The target is ribosomal protein S18-alanine N-acetyltransferase from Bauldia.

Target sequence: MRSFSIGDATLSDVDGLIRLEEASFRTDRISRQSFRRLVRSPSAICRIARAGDAIAGYAVVLTRAGTTAARLYSIAVDRAWQGVGLAATLIADAERTARRRGMTRLRLEVREDNAVAIRLYEKLGFRQTGRRAGYYADNANAIRYEKRLPGRRPPRSAGGPRRPKQPAG

Starting minibinder: MREFVLEDEDGRELRIPEDTPLTLIDEDGREQPFDNVYQLLRYLAWDDDDLDDDDRWFDLDVRGRRFRARVRRA

Structure prediction before any mutation:
Amino acid sequence: MRSFSIGDATLSDVDGLIRLEEASFRTDRISRQSFRRLVRSPSAICRIARAGDAIAGYAVVLTRAGTTAARLYSIAVDRAWQGVGLAATLIADAERTARRRGMTRLRLEVREDNAVAIRLYEKLGFRQTGRRAGYYADNANAIRYEKRLPGRRPPRSAGGPRRPKQPAG
Amino acid sequence: MREFVLEDEDGRELRIPEDTPLTLIDEDGREQPFDNVYQLLRYLAWDDDDLDDDDRWFDLDVRGRRFRARVRRA
């Protein structure tokens, strides 16, 4: 079984990100200049899944100061790594990263004809919040999804079930 | 071809085709170019309900002209 690790993208990854982008999308591709900007941007979180020297996938999350909603802007998984849970792993990583930045929600758009991605997002707990006609450059429609990200939990009370109510005296 | 409207703060409107290249200029003056309006809108989270009206205004360069504008479908 092949393994991967997830970490922050750097400028040295941009060539590989472009190759994956071009292999993954027919339209609405992130350009080289845009990837270079995103990798260095304090308001973007660019995560990359590596398998050895190869890039198995990436995710880009956008944040803005003064807001509580992060946006999964783009995600792609190399075909050789599809079907083994990498997309779900990248999304979970995006959720954790957004939470660490203080975000309380994660939003995304997905092509309405992308049944595989839609099923994945719904399985992962995203809820549909809207639909946008003609959202993509090729006039394809999008479905909007959102998932609430729980804040930090206080530690659970030590050890056990709640004590029973005291008997009425 | 579909068009979008850039509306400035005075209510003046510029209609642009959907494939118009445009550049977003951030608060530090950094430029982020886009090949078409859809790329910009996807980047901006155009209809994020949590943003104030002031957060929906963007500094854009279109055809060499700078605008502070909102973007909507024509």

All structures and binding effects described here are computed predictions, not experimental measurements.

## Step 1: positions 2, 38 and 43

With histidine in place of Arg2, methionine in place of Tyr38 and phenylalanine in place of Tyr43, predicted affinity goes down. In the starting binder, Arg2 hydrogen-bonds to target Asn139. On the first helix, Tyr38 rests against target Tyr136 and Ala137, and Tyr43 against Leu62 and Tyr73. The variant cannot be placed reliably, and no single mutation can be blamed. The starting design remains the template, the best design so far.

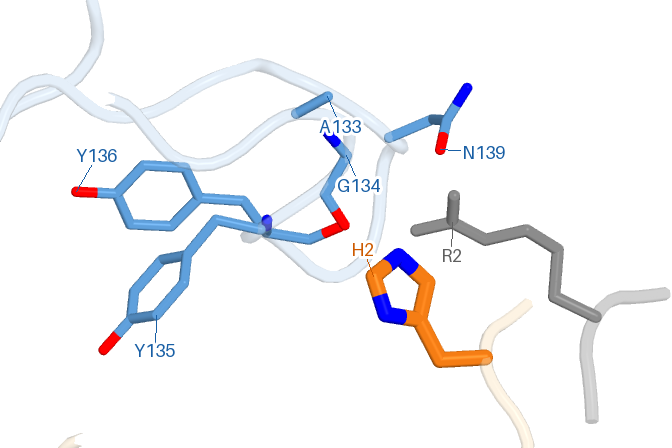
Histidine in place of Arg2 near target Tyr135, Tyr136 and Asn139, with the old side chain gray, the new one orange and target residues blue. In every panel, a dashed line is a polar contact in that particular model; the text follows the consensus of the predictions, so the two can differ.

## Step 2: position 30

Grafting glutamate in place of Arg30 onto the template greatly improves its predicted grip. Arg30, on the fourth strand, has no stable contact, and Glu30 only grazes target Arg37. The binder shifts, however: its Asp26 meets Arg37, Glu31 bonds to target Gln33 through the backbone, and Gln32 meets target Ser34. Reversing the charge probably eases the approach to the positive Arg37. This variant becomes the template.

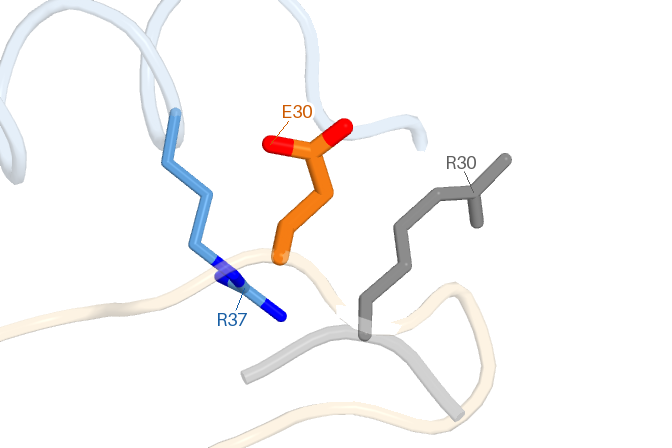
Glutamate in place of Arg30, with target Arg37.

## Step 3: positions 2, 31 and 38

In this binder, isoleucine in place of Arg2, arginine in place of Glu31 and lysine in place of Tyr38 leave predicted binding about the same. Lys38 keeps the tyrosine's packing and adds hydrogen bonds to target Asn139 and the backbone of Gly134 and Tyr136. Arg31 keeps the backbone bond to Gln33, while Ile2 gives up the bond to Asn139. The pose shifts, and binder Asp26 and Tyr43 lose touch with target Arg37. Gains and losses may cancel, and the template stays.

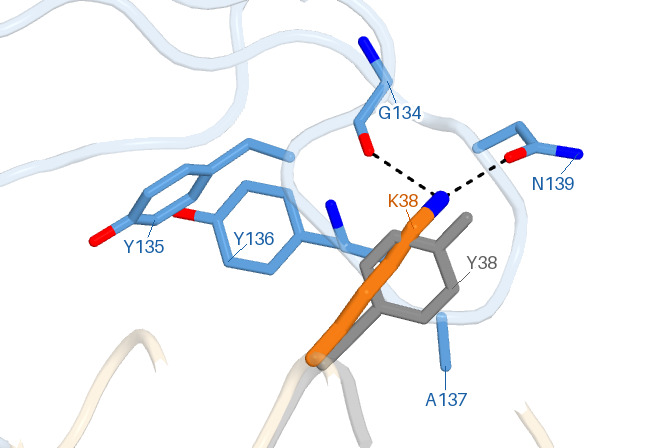
Lysine in place of Tyr38, with target Gly134 through Ala137 and Asn139.

## Step 4: position 45

Introducing asparagine in place of Ala45 raises predicted binding. Alanine, in the loop after the first helix, simply rests on target Arg71. Asparagine hydrogen-bonds to the backbone of target Leu62 and Ala69 and to Arg71 and Arg107, while its own backbone bonds to Arg64 and Arg107. Its small amide can both donate and accept hydrogen bonds, which likely suits these polar groups on the target's strands. As the binder shifts, its Asp28 also gains a salt bridge to target Arg37, though some other contacts lapse. Asn45 joins the template.

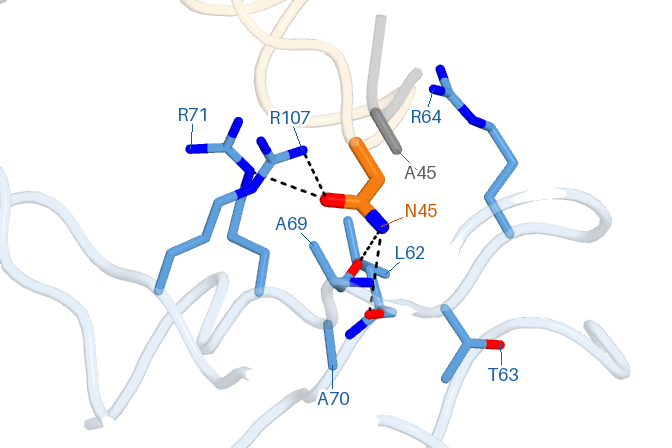
Asparagine in place of Ala45, with the old binder laid onto the new pose, among target Leu62, Arg64, Ala69, Arg71 and Arg107.

## Step 5: position 43

With glutamate in place of Tyr43, predicted affinity falls. The tyrosine lies against target Ser34, Leu38 and Tyr73. Glutamate hydrogen-bonds to Ser34 and Tyr73 and forms a salt bridge with Arg37, but binder Asp26 and Asp28 lose their own bridges to that arginine. The new charge may merely compete with them, while sacrificing a ring suited to a partly hydrophobic patch. The template keeps its tyrosine.

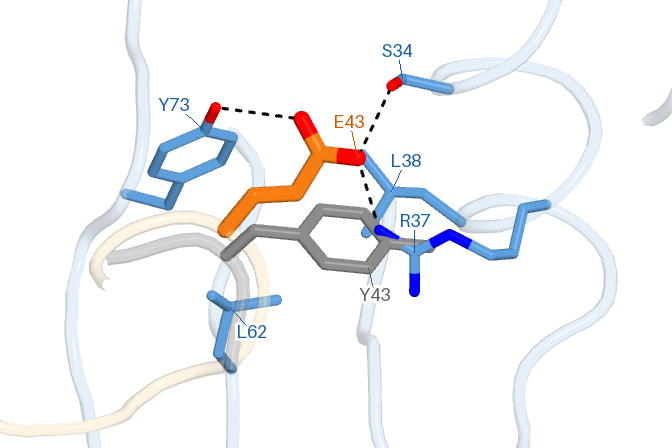
Glutamate in place of Tyr43, with target Ser34, Arg37, Leu38, Leu62 and Tyr73.

## Step 6: position 45

Grafting tyrosine in place of Asn45 onto the template severely loosens its modelled grip. The asparagine's hydrogen bonds vanish, leaving only a glancing contact with target Arg71, and the binder shifts. The ring is probably too bulky for this site and cannot reproduce the amide's bonding. The mutation is dropped.

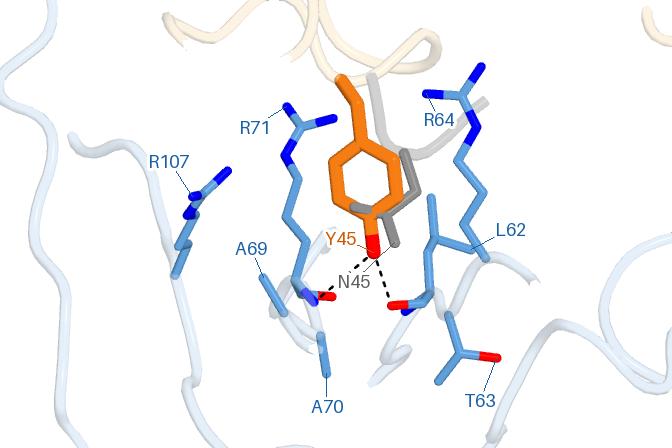
Tyrosine in place of Asn45, with target Leu62, Arg64, Ala69, Arg71 and Arg107.

## Step 7: position 45

In this binder, leucine in place of Asn45 sharply reduces predicted binding. The pose changes, and leucine lies against target Tyr73 with none of the former hydrogen bonds. Binder Asp26 and Asp28 also lose their salt bridges to target Arg37. Since leucine is close to asparagine in size, the position appears to need polarity as well as fit. Asn45 stays.

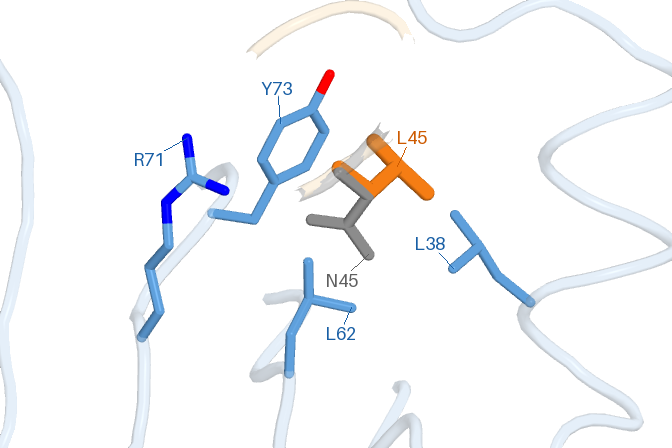
Leucine in place of Asn45, with the old binder laid onto the new pose, near target Leu38, Leu62, Arg71 and Tyr73.

## Step 8: position 31

Introducing arginine in place of Glu31, this time alone, leaves predicted binding essentially intact. Either residue only brushes target Gln33. Charge seems to matter little here, unlike at position 30, plausibly because neighbouring side chains on a strand point in opposite directions. The template is unchanged.

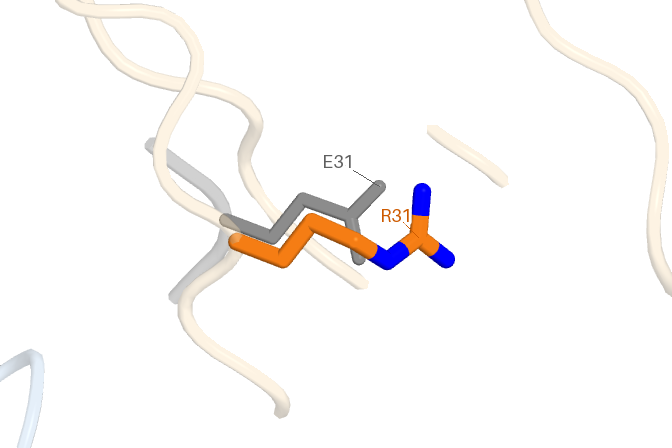
Arginine in place of Glu31, with no target residue close enough to be drawn.

## Step 9: position 34

With glutamine in place of Phe34, computed affinity drops. This fourth-strand phenylalanine makes only light contact with target Ser34 and Tyr73, and glutamine makes no lasting contact. Salt bridges from binder Asp28 to target Arg37 and from binder Asp54 to target Arg64 disappear. The ring may support the binder's own structure, though the contacts do not establish this. Phe34 is retained.

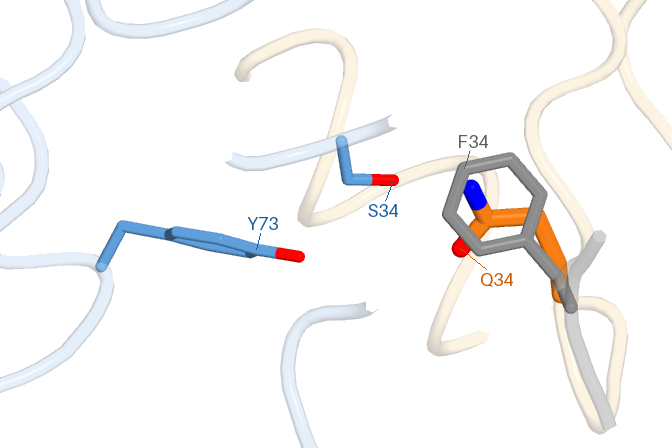
Glutamine in place of Phe34, with target Ser34 and Tyr73.

## Step 10: positions 32, 42 and 46

Grafting glutamate in place of Gln32, histidine in place of Arg42 and glutamate in place of Trp46 onto the template greatly weakens its predicted grip. In the template, Gln32 touches target Gln33. Arg42, on the first helix, forms a salt bridge with target Asp28 and lies against Arg71, Tyr73 and Tyr135. The loop residue Trp46 rests on target Arg64 and bonds to Arg71 through its backbone. No dependable pose emerges for the variant. Losing either large side chain could be costly, but the effects cannot be separated. None of the mutations is kept.

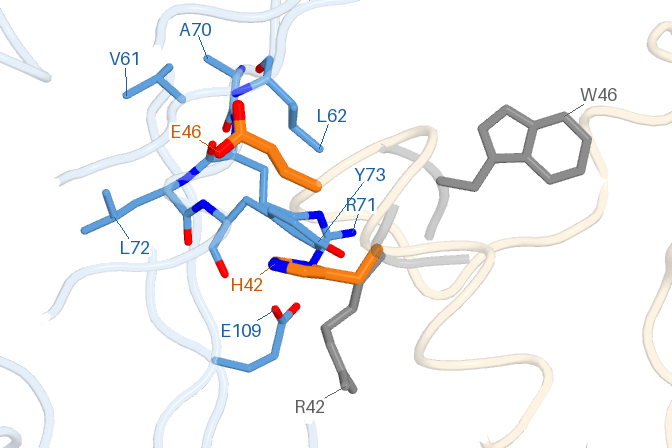
Histidine in place of Arg42 and glutamate in place of Trp46, with the variant laid onto the earlier design's pose, near target Leu62, Arg71, Tyr73 and Glu109.

## Step 11: position 48

In this binder, asparagine in place of Asp48 reduces predicted binding. The loop aspartate forms salt bridges with target Arg132 and Arg144, whereas asparagine scarcely reaches Arg144 and the pose shifts. The side chains have nearly the same shape, so the negative charge is probably what counts. The template keeps Asp48.

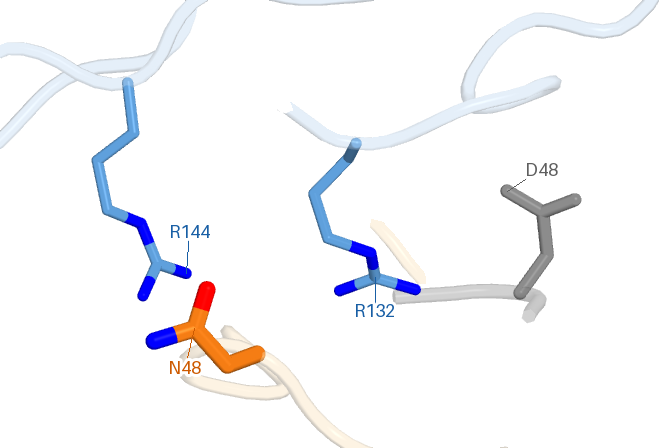
Asparagine in place of Asp48, with the old binder laid onto the new pose, beside target Arg132 and Arg144.

## Step 12: position 43

Introducing tryptophan in place of Tyr43 raises predicted binding. The larger ring keeps the contacts with target Ser34, Leu38 and Tyr73 and extends to Arg37. Binder Glu31 regains its backbone bond to target Gln33, although binder Asp28 loses its bridge to Arg37. Together with the glutamate result, this suggests that the patch rewards broad aromatic packing over added charge. Trp43 enters the template.

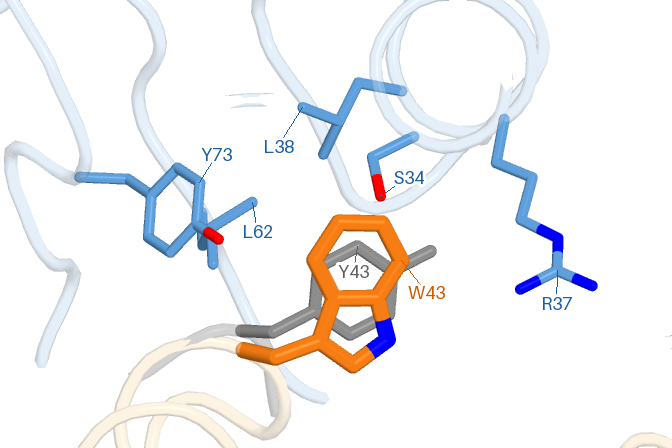
Tryptophan in place of Tyr43, with target Ser34, Arg37, Leu38, Leu62 and Tyr73.

## Step 13: position 2

With lysine in place of Arg2, predicted affinity stays roughly level. Both residues put a positive charge near target Arg132, so any repulsion presumably persists. A salt bridge appears between binder Asp50 and target Arg107 without a clear benefit. The template stands.

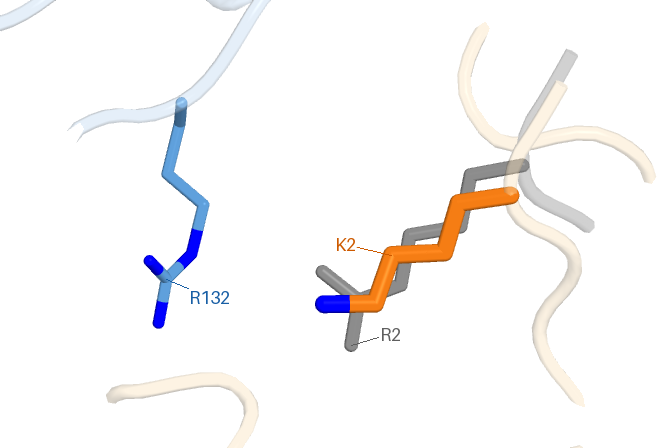
Lysine in place of Arg2, with target Arg132.

## Step 14: position 44

Grafting isoleucine in place of Leu44 onto the template drastically loosens its computed grip. Leu44 hardly touches target Arg64, yet the variant has no reliable pose, so the contacts do not explain the loss. Isoleucine branches close to the backbone and might disturb the end of the helix, just before Asn45. Leucine stays.

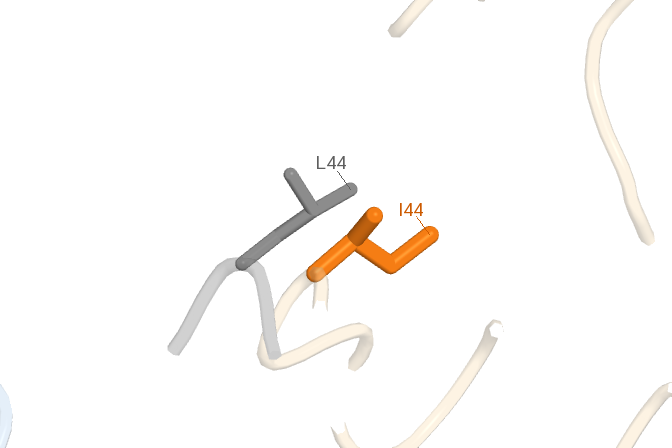
Isoleucine in place of Leu44, with no target residue close enough to be drawn.

## Step 15: positions 32, 35 and 50

In this binder, phenylalanine in place of Gln32, glutamine in place of Asp35 and glutamate in place of Asp50 boost predicted binding. Phe32 trades hydrogen bonds to target Ser34 and Arg37 for packing against Gln33 and Arg37. Gln35 rests on target Ala137, as the aspartate does. Asp50 has no steady partner, while the longer Glu50 forms salt bridges from its loop to target Arg64 and Arg107. Binder Glu30 and Asp47 also gain bridges, to target Arg37 and Arg71 respectively, though Trp46 leaves Arg64. The credit cannot be divided, and all three mutations are carried forward.

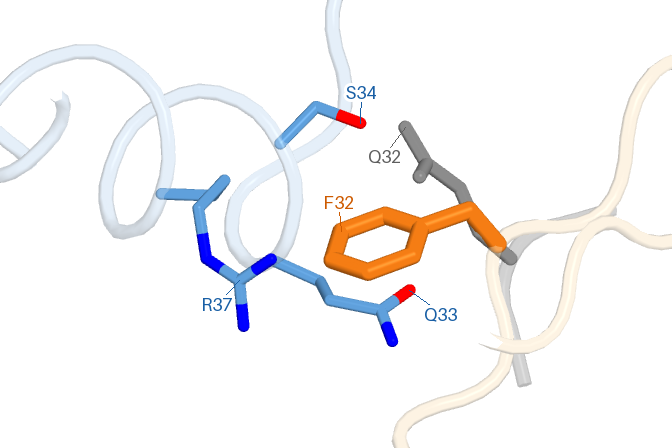
Phenylalanine in place of Gln32, with target Gln33, Ser34 and Arg37.

## What the target wants

The best design carries Glu30, Phe32, Gln35, Trp43, Asn45 and Glu50. It has a confidently modelled interface and is predicted to bind far better than the starting design.

Final sequence: MREFVLEDEDGRELRIPEDTPLTLIDEDGEEFPFQNVYQLLRWLNWDDDELDDDDRWFDLDVRGRRFRARVRRA

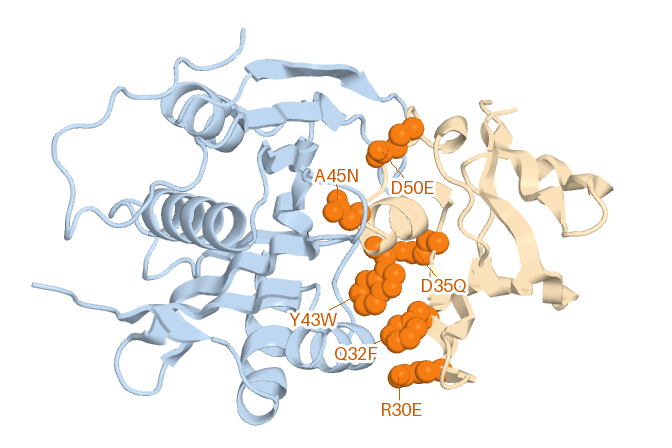
The final complex, with the target pale blue, the binder pale orange and the side chains that differ from the start as orange spheres.

The predictions favor acidic side chains facing this target's many arginines. Binder Asp26 and Glu30 pair with target Arg37, while Asp47, Asp48, Glu50 and Asp54 engage the group formed by Arg64, Arg71, Arg107, Arg132 and Arg144. The single-mutation evidence for charge is clearest at positions 30 and 48.

Between these regions, the predictions favor a small amide at binder position 45, bonding to the target's backbone, and a large aromatic ring at 43, covering target Leu38 and Tyr73. Binder Arg42, paired with target Asp28, and the packing of Phe32 also contribute contacts, though neither is tested alone. Positions 2 and 31 tolerate the substitutions tried singly.

The changes to avoid, according to the predictions, are tyrosine or leucine at binder position 45, glutamate at 43 and loss of the charge at 48. Phe34 and Leu44 are also best kept, even though their side chains make little contact with the target.